# Mutating an antibody Fv against a Dyella LprI-like protein

The target is the lysozyme inhibitor LprI-like N-terminal domain-containing protein from unclassified Dyella.

Target sequence: MDARRSEKATVTPRESAPQERPRITAFIAIAAGLTTERAAQDGRLNTTYKALLGKLQGEAKDDLVIAERARLDFHNKSDSLESALYGDGRVADLEVTQNEVFRLCERANTLERYLSIANDL

Starting Fv, numbered sequentially along each chain: VH: EVQLVQSGAEVKKPGESLKISCRGSGYTFDDYGIGWVRQMPGKGLEWMGIIIPPFSFTRYSPSFQGQVTISADKSINTAYLQWSSLKASDTAMYYCARVDFQSPLGDTAIDYWGQGTLVTVSS VL: DIQMTQSPSSLSASVGDRVTITCRASQSIGNALNWYQQKPGKTPKLLIYAASTLQSGVPSRFSGSGSGTDFTLTISSLQPEDFATYYCQQYKGLFILSFGQGTKVEIK

Predicted complex (target, then binder):
């Protein structure tokens, strides 16, 4: 119950149950959507990062590399902390994943702003 | 009865392409995921990735991302594992696996396995 | 990336022995842990899911326990057909599963 949102009372074993399949199907659809968005934001982040690397030279380029290493470390450690805080279950897994996607999105946005600045120089 | 039937053994040379198949029967194909598991000679089981046919959604283990392509044709209840350029290190047994992710308990388990496809890549 | 470590990598035991195999996750996975049995030349078979729930048709001498990071598979009285390799497998990660290295149970 606590690991899933409850909307109907019908319960079945590992086999599918007619009235309960939509709730379980909804979880998988949400999980697939979040996983897809995670990949898109990670890809956007990496593409933008590489473009920005190509625009910078010397100390600025070195500083970008150092910043991204620190960002990645923070990202991974935040995942570990949130996994502990939100606990177990499918709902908790979705919430942690959603937060992961948000962090990737915000970082990609930031790198795009940096790239825009670098392109104007 | 639930069955996952894989294509036959393959003997290939490095650099060749390959597409192996896994056909599901005896169940509603769209209700389950199909995963792929590698077992190198004398080694353990390695998760490669999964396809969820009703969403045309794939997810790869990091070590296999970009190394293989997982796909499905829902019209014939079949999943595929594909290499564009085989390496000798791809020599292994490859299993397809039915993944039950719709259990009321929220568990995810491999409840049925294909018989395996032995792929041998030798120079 | 959740790594699963099994212990021991192999063991020798006699029919009738109590056998214990452990599995440790690199981070908490709650009860999201399955156990599989693979006999030589055969496909793996699901024994236990959700850490402790016995799969239908599996003998009651098999049991699973644990939660969080530490899990145990126990065979209360080893039978001749139980000589096999056993794998734990986590499913906490969305669509990214992982297996332990395996524990081979051999006849002494």
């Amino acid at each position: 119950m606590d690991a899933r949102r409850s909307e109907k009372a019908t319960v079945t074993p590992r086999e599918s149950a007619p009235q309960e399949r939509p709730r379980i199907t909804a979880f998988i659809a949400i999980a697939a959507g979040l996983t897809t968005e995670r990949a898109a934001q990670d890809g956007r982040l990496n593409t933008t990062y590489k473009a920005l690397l190509g625009k910078l030279q010397g100390e600025a380029k070195d500083d970008l590399v150092i910043a991204e290493r620190a960002r990645l470390d923070f990202h991974n450690k935040s995942d570990s902390l949130e996994s502990a805080l939100y606990g177990d279950g499918r709902v908790a897994d979705l919430e942690v994943t959603q937060n992961e996607v948000f962090r990737l999105c915000e970082r990609a946005n930031t790198l795009e702003r940096y790239l825009s600045i670098a392109n104007d120089l | 009865e639930v069955q996952l039937v894989q294509s036959g053994a393959e003997v290939k040379k490095p650099g060749e392409s390959l597409k192996i198949s896994c056909r599901g029967s005896g169940y509603t194909f769209d209700d389950y995921g199909i995963g792929w598991v590698r077992q190198m000679p004398g080694k353990g089981l390695e998760w490669m990735g999964i396809i969820i046919p009703p969403f045309s959604f794939t997810r790869y283990s990091p070590s296999f991302q970009g190394q293989v392509t997982i796909s499905a044709d829902k019209s014939i209840n079949t999943a595929y594992l594909q290499w564009s350029s085989l390496k000798a290190s791809d020599t292994a047994m490859y299993y397809c696996a039915r993944v039950d992710f719709q259990s009321p308990l929220g568990d995810t388990a491999i409840d049925y396995w294909g018989q395996g496809t032995l792929v041998t890549v030798s120079s | 990336d959740i790594q699963m470590t099994q212990s021991p990598s192999s063991l020798s035991a006699s029919v009738g022995d109590r056998v214990t195999i452990t599995c440790r996750a690199s981070q908490s996975i709650g009860n999201a842990l399955n156990w599989y049995q693979q006999k030589p030349g055969k496909t793996p078979k699901l024994l236990i899911y959700a850490a402790s729930t016995l799969q239908s048709g599996v003998p009651s001498r098999f049991s699973g326990s644990g939660s969080g990071t530490d899990f145990t598979l126990t065979i209360s009285s080893l039978q001749p057909e139980d000589f096999a390799t056993y794998y734990c497998q986590q499913y906490k990660g969305l669509f990214i599963l992982s297996f332990g290295q395996g524990t081979k149970v051999e006849i002494k």

The structures here are computed rather than measured, so read every effect on binding as a prediction.

## Round 1: VH F55V and VL L94H

What do valine at VH 55 and histidine at VL 94 do to the starting design?

They make it rank worse. Originally VH F55 rests against target I28 and A29, and VL L94 against target T97. The variant cannot be placed reliably, so a loss of hydrophobic packing is only an inference.

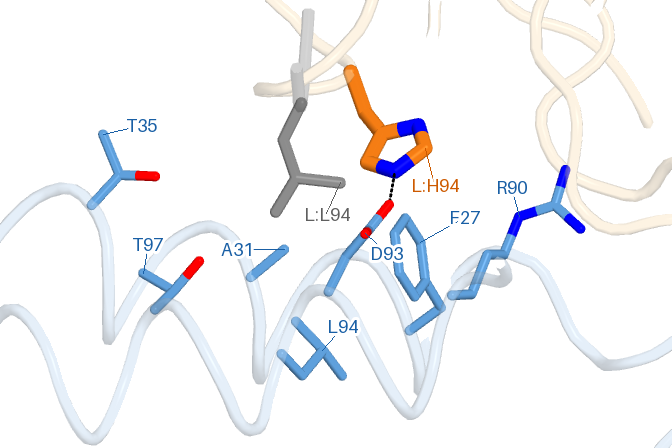
VL L94H near target A31, L94 and T97, with the old side chain gray, the new one orange and target residues blue. Here and below, any dashes link polar atoms that lie close in one sampled model; only those that persist from model to model count as bonds in the text.

## Round 2: VH I52K and VH D111G

How does the design respond to lysine at VH 52 and glycine at VH 111?

It scores far below the start, with no dependable binding geometry. VH I52 originally contacts target I28, while VH D111 only grazes target R14. Putting a charge against isoleucine is plausibly costly, though glycine could also loosen CDR-H3.

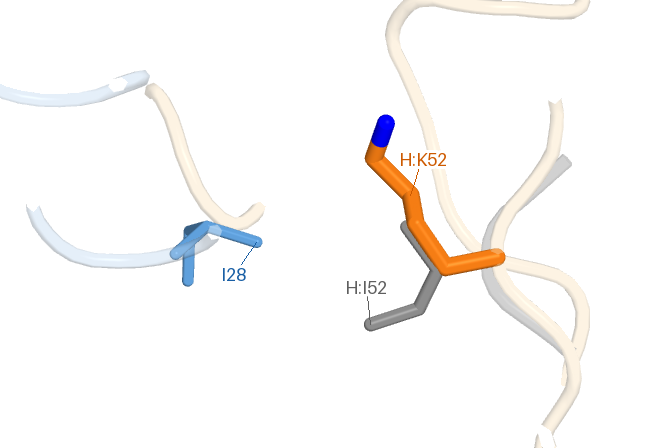
VH I52K beside target I28, with the variant laid onto the earlier pose.

## Round 3: VL G30P and VL F95L

What follows from proline at VL 30 and leucine at VL 95?

The modelled interaction gets weaker, and the pose becomes uncertain. In the start, VL F95 covers target I28, A31 and A32, and VL G30 skims target D88. Leucine may cover that nonpolar patch less fully, or proline may strain CDR-L1.

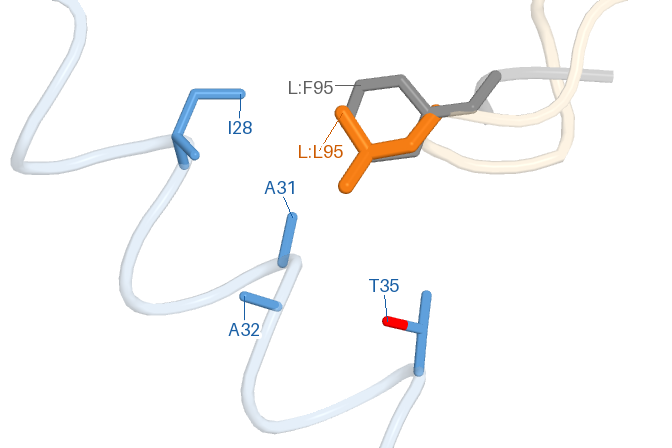
VL F95L with target I28, A31, A32 and T35.

## Round 4: VH L105R and VL F95Y

How do arginine at VH 105 and tyrosine at VL 95 fare?

They rank far worse, leaving the start as the best design so far. VH L105 has no stable target contact to lose, whereas tyrosine adds a hydroxyl to the ring facing target I28, A31 and A32. Burying that polar group may be unfavorable, but there is no trustworthy pose to check.

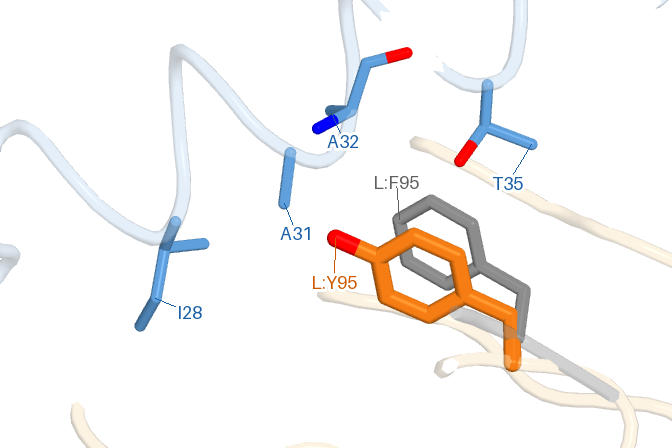
VL F95Y with target I28, A31, A32 and T35.

## Round 5: VH P54R and VL L97W

What happens with arginine at VH 54 and tryptophan at VL 97?

The variant ranks better, and both mutations are carried forward. Neither original residue holds a steady contact. VH R54 now lies against target I24, while VL W97 still has no lasting partner on the target.

The pose also shifts, and target R14 loses its salt bridges to VH D100 and D107 and its contact with VL Y49. Arginine's long side chain may supply useful packing, but tryptophan could contribute indirectly.

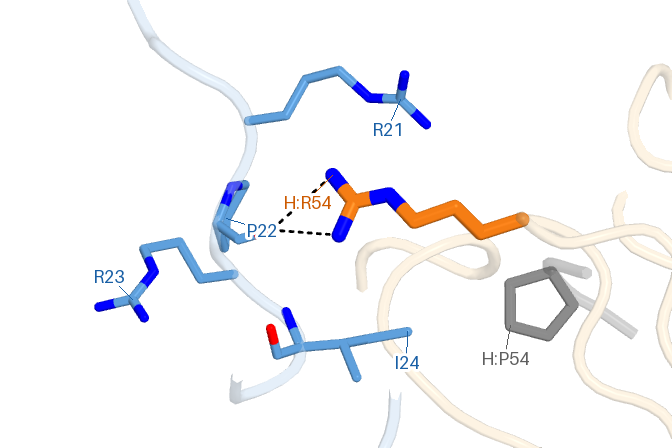
VH P54R with target R21, P22, R23 and I24.

## Round 6: VH F57L and VH F101L

Does it matter if the phenylalanines at VH 57 and VH 101 become leucines?

The ranking is about the same, and neither is adopted. VH L57 keeps the contact with target A32 but loses target T35. VH L101 preserves both the packing against target I24 and I28 and the main-chain hydrogen bond with target T25. Leucine apparently does much of each ring's hydrophobic work.

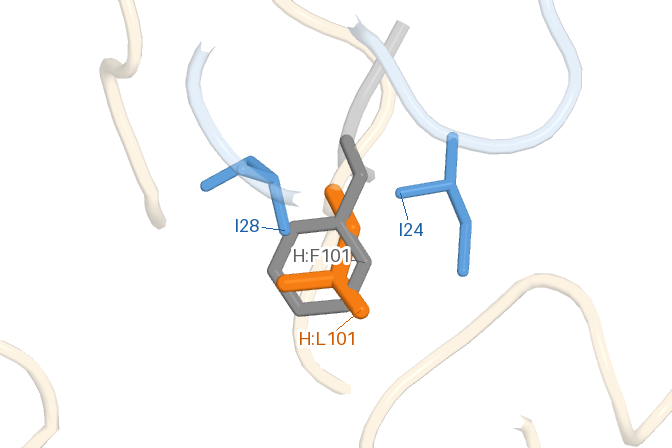
VH F101L with target I24 and I28.

## Round 7: VL Y91D

What comes of exchanging tyrosine for aspartate at VL 91?

The modelled interaction gets stronger, making this the best design so far. VL 91 keeps its backbone hydrogen bond to target R90 and adds a salt bridge to it. VH D107 also pairs with that arginine, while VL S28 and G30 gain contacts with target D88. The gain belongs to this one mutation, probably through charge complementarity and the adjustments around it.

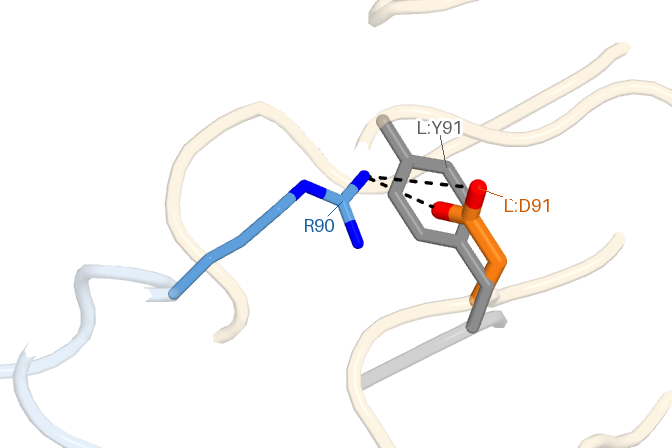
VL Y91D with target R90.

## Round 8: VL A32L and VL L94W

How does the interface take to more bulk, with leucine at VL 32 and tryptophan at VL 94?

The pair scores above the best design so far, and both are kept. VL L32 leans on target R90, which alanine hardly reached. VL W94 retains leucine's contacts with target A31, L94 and T97, extends to target R90 and D93, and hydrogen-bonds to target T97.

VL K92 gains a backbone hydrogen bond to target R90, although VH D31, S103 and D107 lose interactions with target R23, T25 and R90, respectively. Fuller VL packing seems to outweigh those losses, with neither mutation's share isolated.

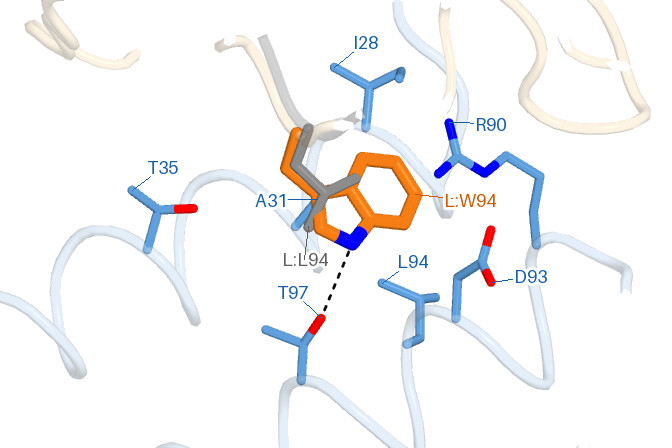
VL L94W with target A31, R90, D93, L94 and T97.

## Round 9: VH F57Y

What difference does tyrosine's hydroxyl make at VH 57?

The variant scores about level with the best design so far, so phenylalanine stays. Tyrosine still meets target A32 and trades packing against target T35 for a hydrogen bond, while VL W94 gains contact with that threonine. The new bond may merely repay the cost of taking the hydroxyl out of water.

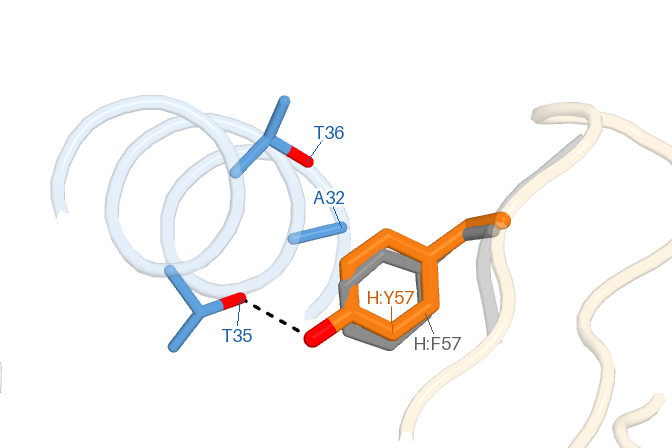
VH F57Y with target A32, T35 and T36.

## Round 10: VH F57V and VH Q102F

Where do valine at VH 57 and phenylalanine at VH 102 leave the design?

It ranks far worse, and its placement is unreliable. Beforehand, VH F57 spans target A32 and T35, while VH Q102 lies along target P22 and R23 and hydrogen-bonds to the latter's backbone. Valine may fit poorly, and a phenylalanine side chain cannot make glutamine's bond. Either could explain the drop.

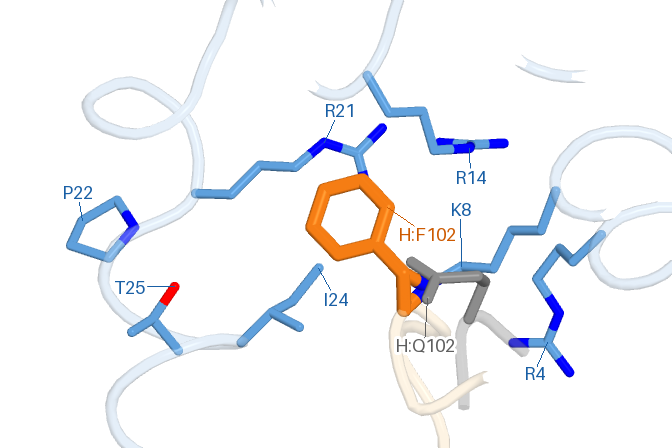
VH Q102F with target residues including R21, P22, I24 and T25.

## Round 11: VH D31F and VH D100N

What if the aspartates at VH 31 and VH 100 become phenylalanine and asparagine?

The modelled interaction gets much weaker. VH D31 brushes target P22, R23 and I24, whereas VH F31 settles against target R21. VH 100 has no steady contact in either form. The pose moves, and although VL W94 reaches target F27, VH F101 loses its main-chain bond with target T25 and VH Q102 its packing against target R23. Those CDR-H3 losses are a likely cause.

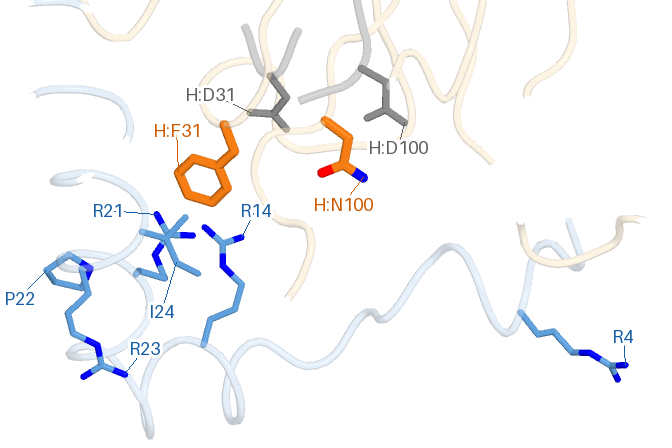
VH D31F and VH D100N with target residues including R21, P22, R23 and I24.

## Round 12: VH F57I

How does isoleucine compare with phenylalanine at VH 57?

It scores far below, and no convincing pose shows what replaces the ring's contacts with target A32 and T35. Since tyrosine is tolerated here, as is leucine in round 6, shape seems to matter more than hydrophobicity alone. Isoleucine, like valine, branches right next to the backbone, which may crowd the loop or misdirect the side chain.

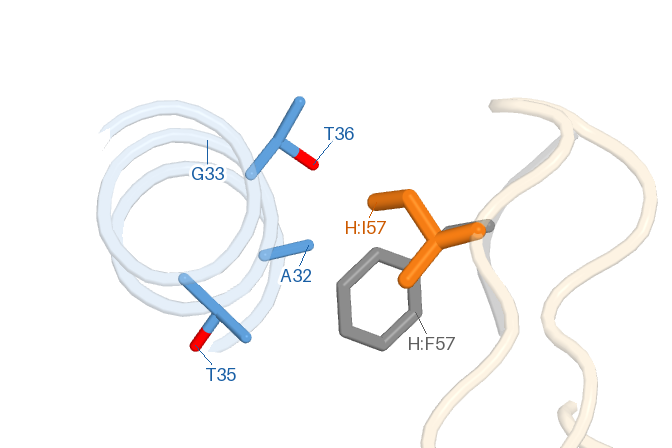
VH F57I laid onto the earlier pose, with target A32, G33, T35 and T36.

## Round 13: VH F101Q and VL Y49E

What is the effect of glutamine at VH 101 and glutamate at VL 49?

Together they rank far worse. VH Q101 hydrogen-bonds to target T25 and the backbone of target F27, but gives up phenylalanine's packing against target I24 and I28 and its main-chain pairing with target T25. Framework position VL 49 makes no steady contact either way.

Some contacts appear elsewhere, but VL W94 loses its contact with target R90 and its hydrogen bond to target T97. The new polar bonds seem a poor substitute for hydrophobic cover.

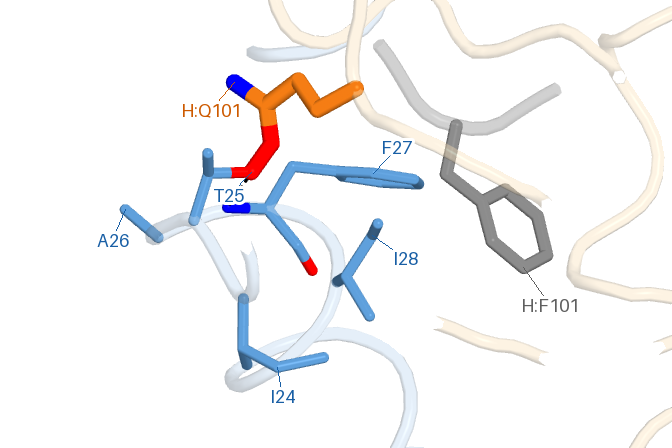
VH F101Q with target I24, T25, F27 and I28.

## Round 14: VH F57L and VL F95Y

How do leucine at VH 57 and tyrosine at VL 95 behave together?

The modelled interaction weakens sharply, and the binding geometry is uncertain. Both original rings meet target A32, with VH F57 also reaching target T35 and VL F95 target I28 and A31. Suspicion falls on VL F95Y, given rounds 4 and 6, although it is never tested alone.

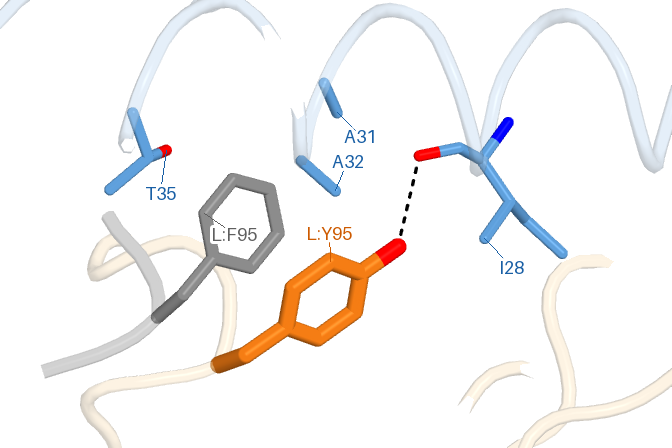
VL F95Y beside target I28, A31, A32 and T35.

## Round 15: VH S103Y and VH P104R

What do tyrosine at VH 103 and arginine at VH 104 bring to CDR-H3?

The result scores far below the best design so far. Both original residues lightly touch target T25, and VH P104 also skims target F27, yet neither larger replacement finds a steady contact. In the shifted pose VH F55 gains target I28, but VH F101 loses its main-chain bond with target T25 and VL K92 its packing against target D93. Serine and proline may be maintaining the loop's shape.

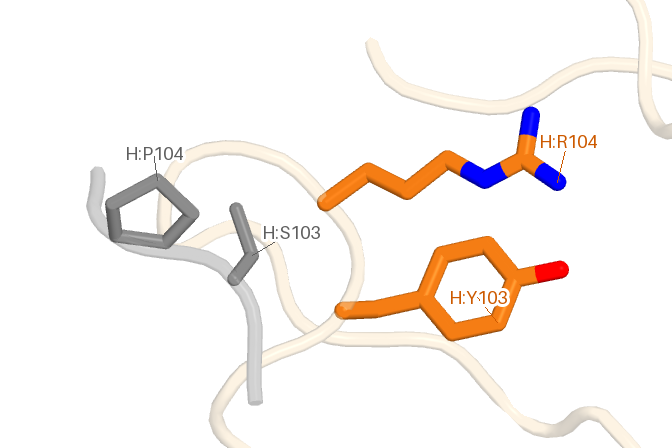
VH S103Y and VH P104R, with the old binder laid onto the new pose and no target residue near enough to draw.

## Round 16: VH P104V and VL W94L

What happens when VH 104 becomes valine and VL 94 returns to leucine?

The design ranks far worse. VL L94 keeps only the packing against target T97 from tryptophan's broad footprint, and VH V104 loses proline's faint contacts. As the pose moves, VH D31 and Y32 engage target R23, but VH R54, F101 and Q102 lose interactions with target I24, T25 and R23, respectively. Both thinner packing and an altered CDR-H3 could contribute.

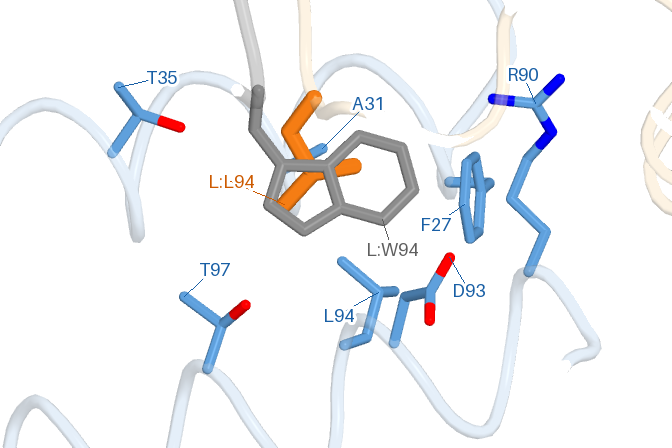
VL W94L with target A31, R90, D93, L94 and T97.

## Round 17: VH D107N and VL G30D

How does the design fare with asparagine at VH 107 and aspartate at VL 30?

It scores far below the best design so far and cannot be positioned with confidence. VH D107 only grazes target R90, and VL G30 target D88, so direct contacts explain little. Possible causes include lost attraction to that arginine, repulsion from that aspartate, or a need for glycine's flexibility.

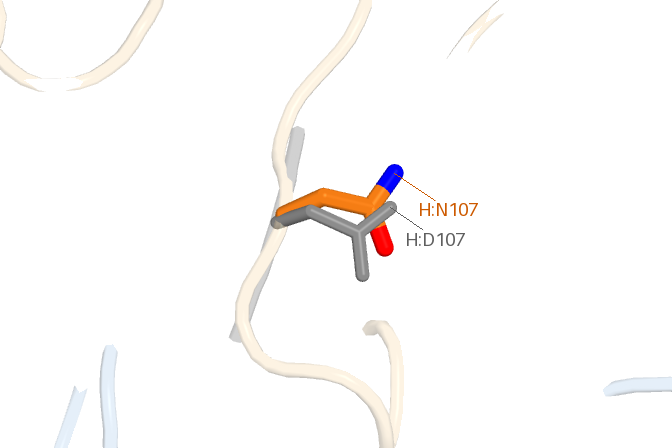
VH D107N laid onto the earlier pose, with no target residue near enough to draw.

## The design with VH P54R and VL A32L, Y91D, L94W and L97W

The overall best is the design from round 8. It ranks far better than the start, and its interface is predicted with confidence.

Its sequence: VH: EVQLVQSGAEVKKPGESLKISCRGSGYTFDDYGIGWVRQMPGKGLEWMGIIIPRFSFTRYSPSFQGQVTISADKSINTAYLQWSSLKASDTAMYYCARVDFQSPLGDTAIDYWGQGTLVTVSS VL: DIQMTQSPSSLSASVGDRVTITCRASQSIGNLLNWYQQKPGKTPKLLIYAASTLQSGVPSRFSGSGSGTDFTLTISSLQPEDFATYYCQQDKGWFIWSFGQGTKVEIK

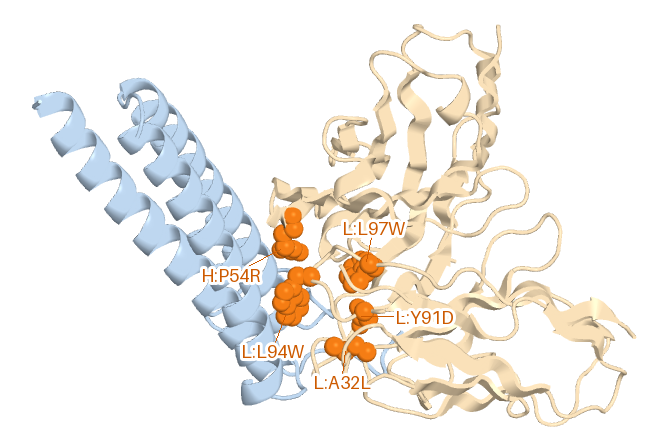
The whole final complex, with the target pale blue, the binder pale orange and side chains that differ from the start as orange spheres.

## What does this target want from a binder?

The predictions favor hydrophobic cover from target I24 to T35, supplied by VH F55, F57 and F101 and VL F95, with VH R54 and R59 at either end. VH 57 accepts tyrosine, and leucines at VH 57 and 101 are tolerated together. CDR-H3 appears to need a shape that preserves the hydrogen bonds from VH F101 and Q102 to the backbone of target T25 and R23.

Around target R90 to T97, the predictions favor the bulk of VL L32 and W94, with VL K92 forming a salt bridge to target D93. They also favor aspartate at VL 91, although the final model shows only its backbone bond to target R90.

They disfavor isoleucine, and probably valine, at VH 57. Less certainly, because the mutations come in pairs, they argue against polar groups at VH 52, VH 101 and VL 95, and against replacing VH P104 or VL G30, which may set the shape of their loops.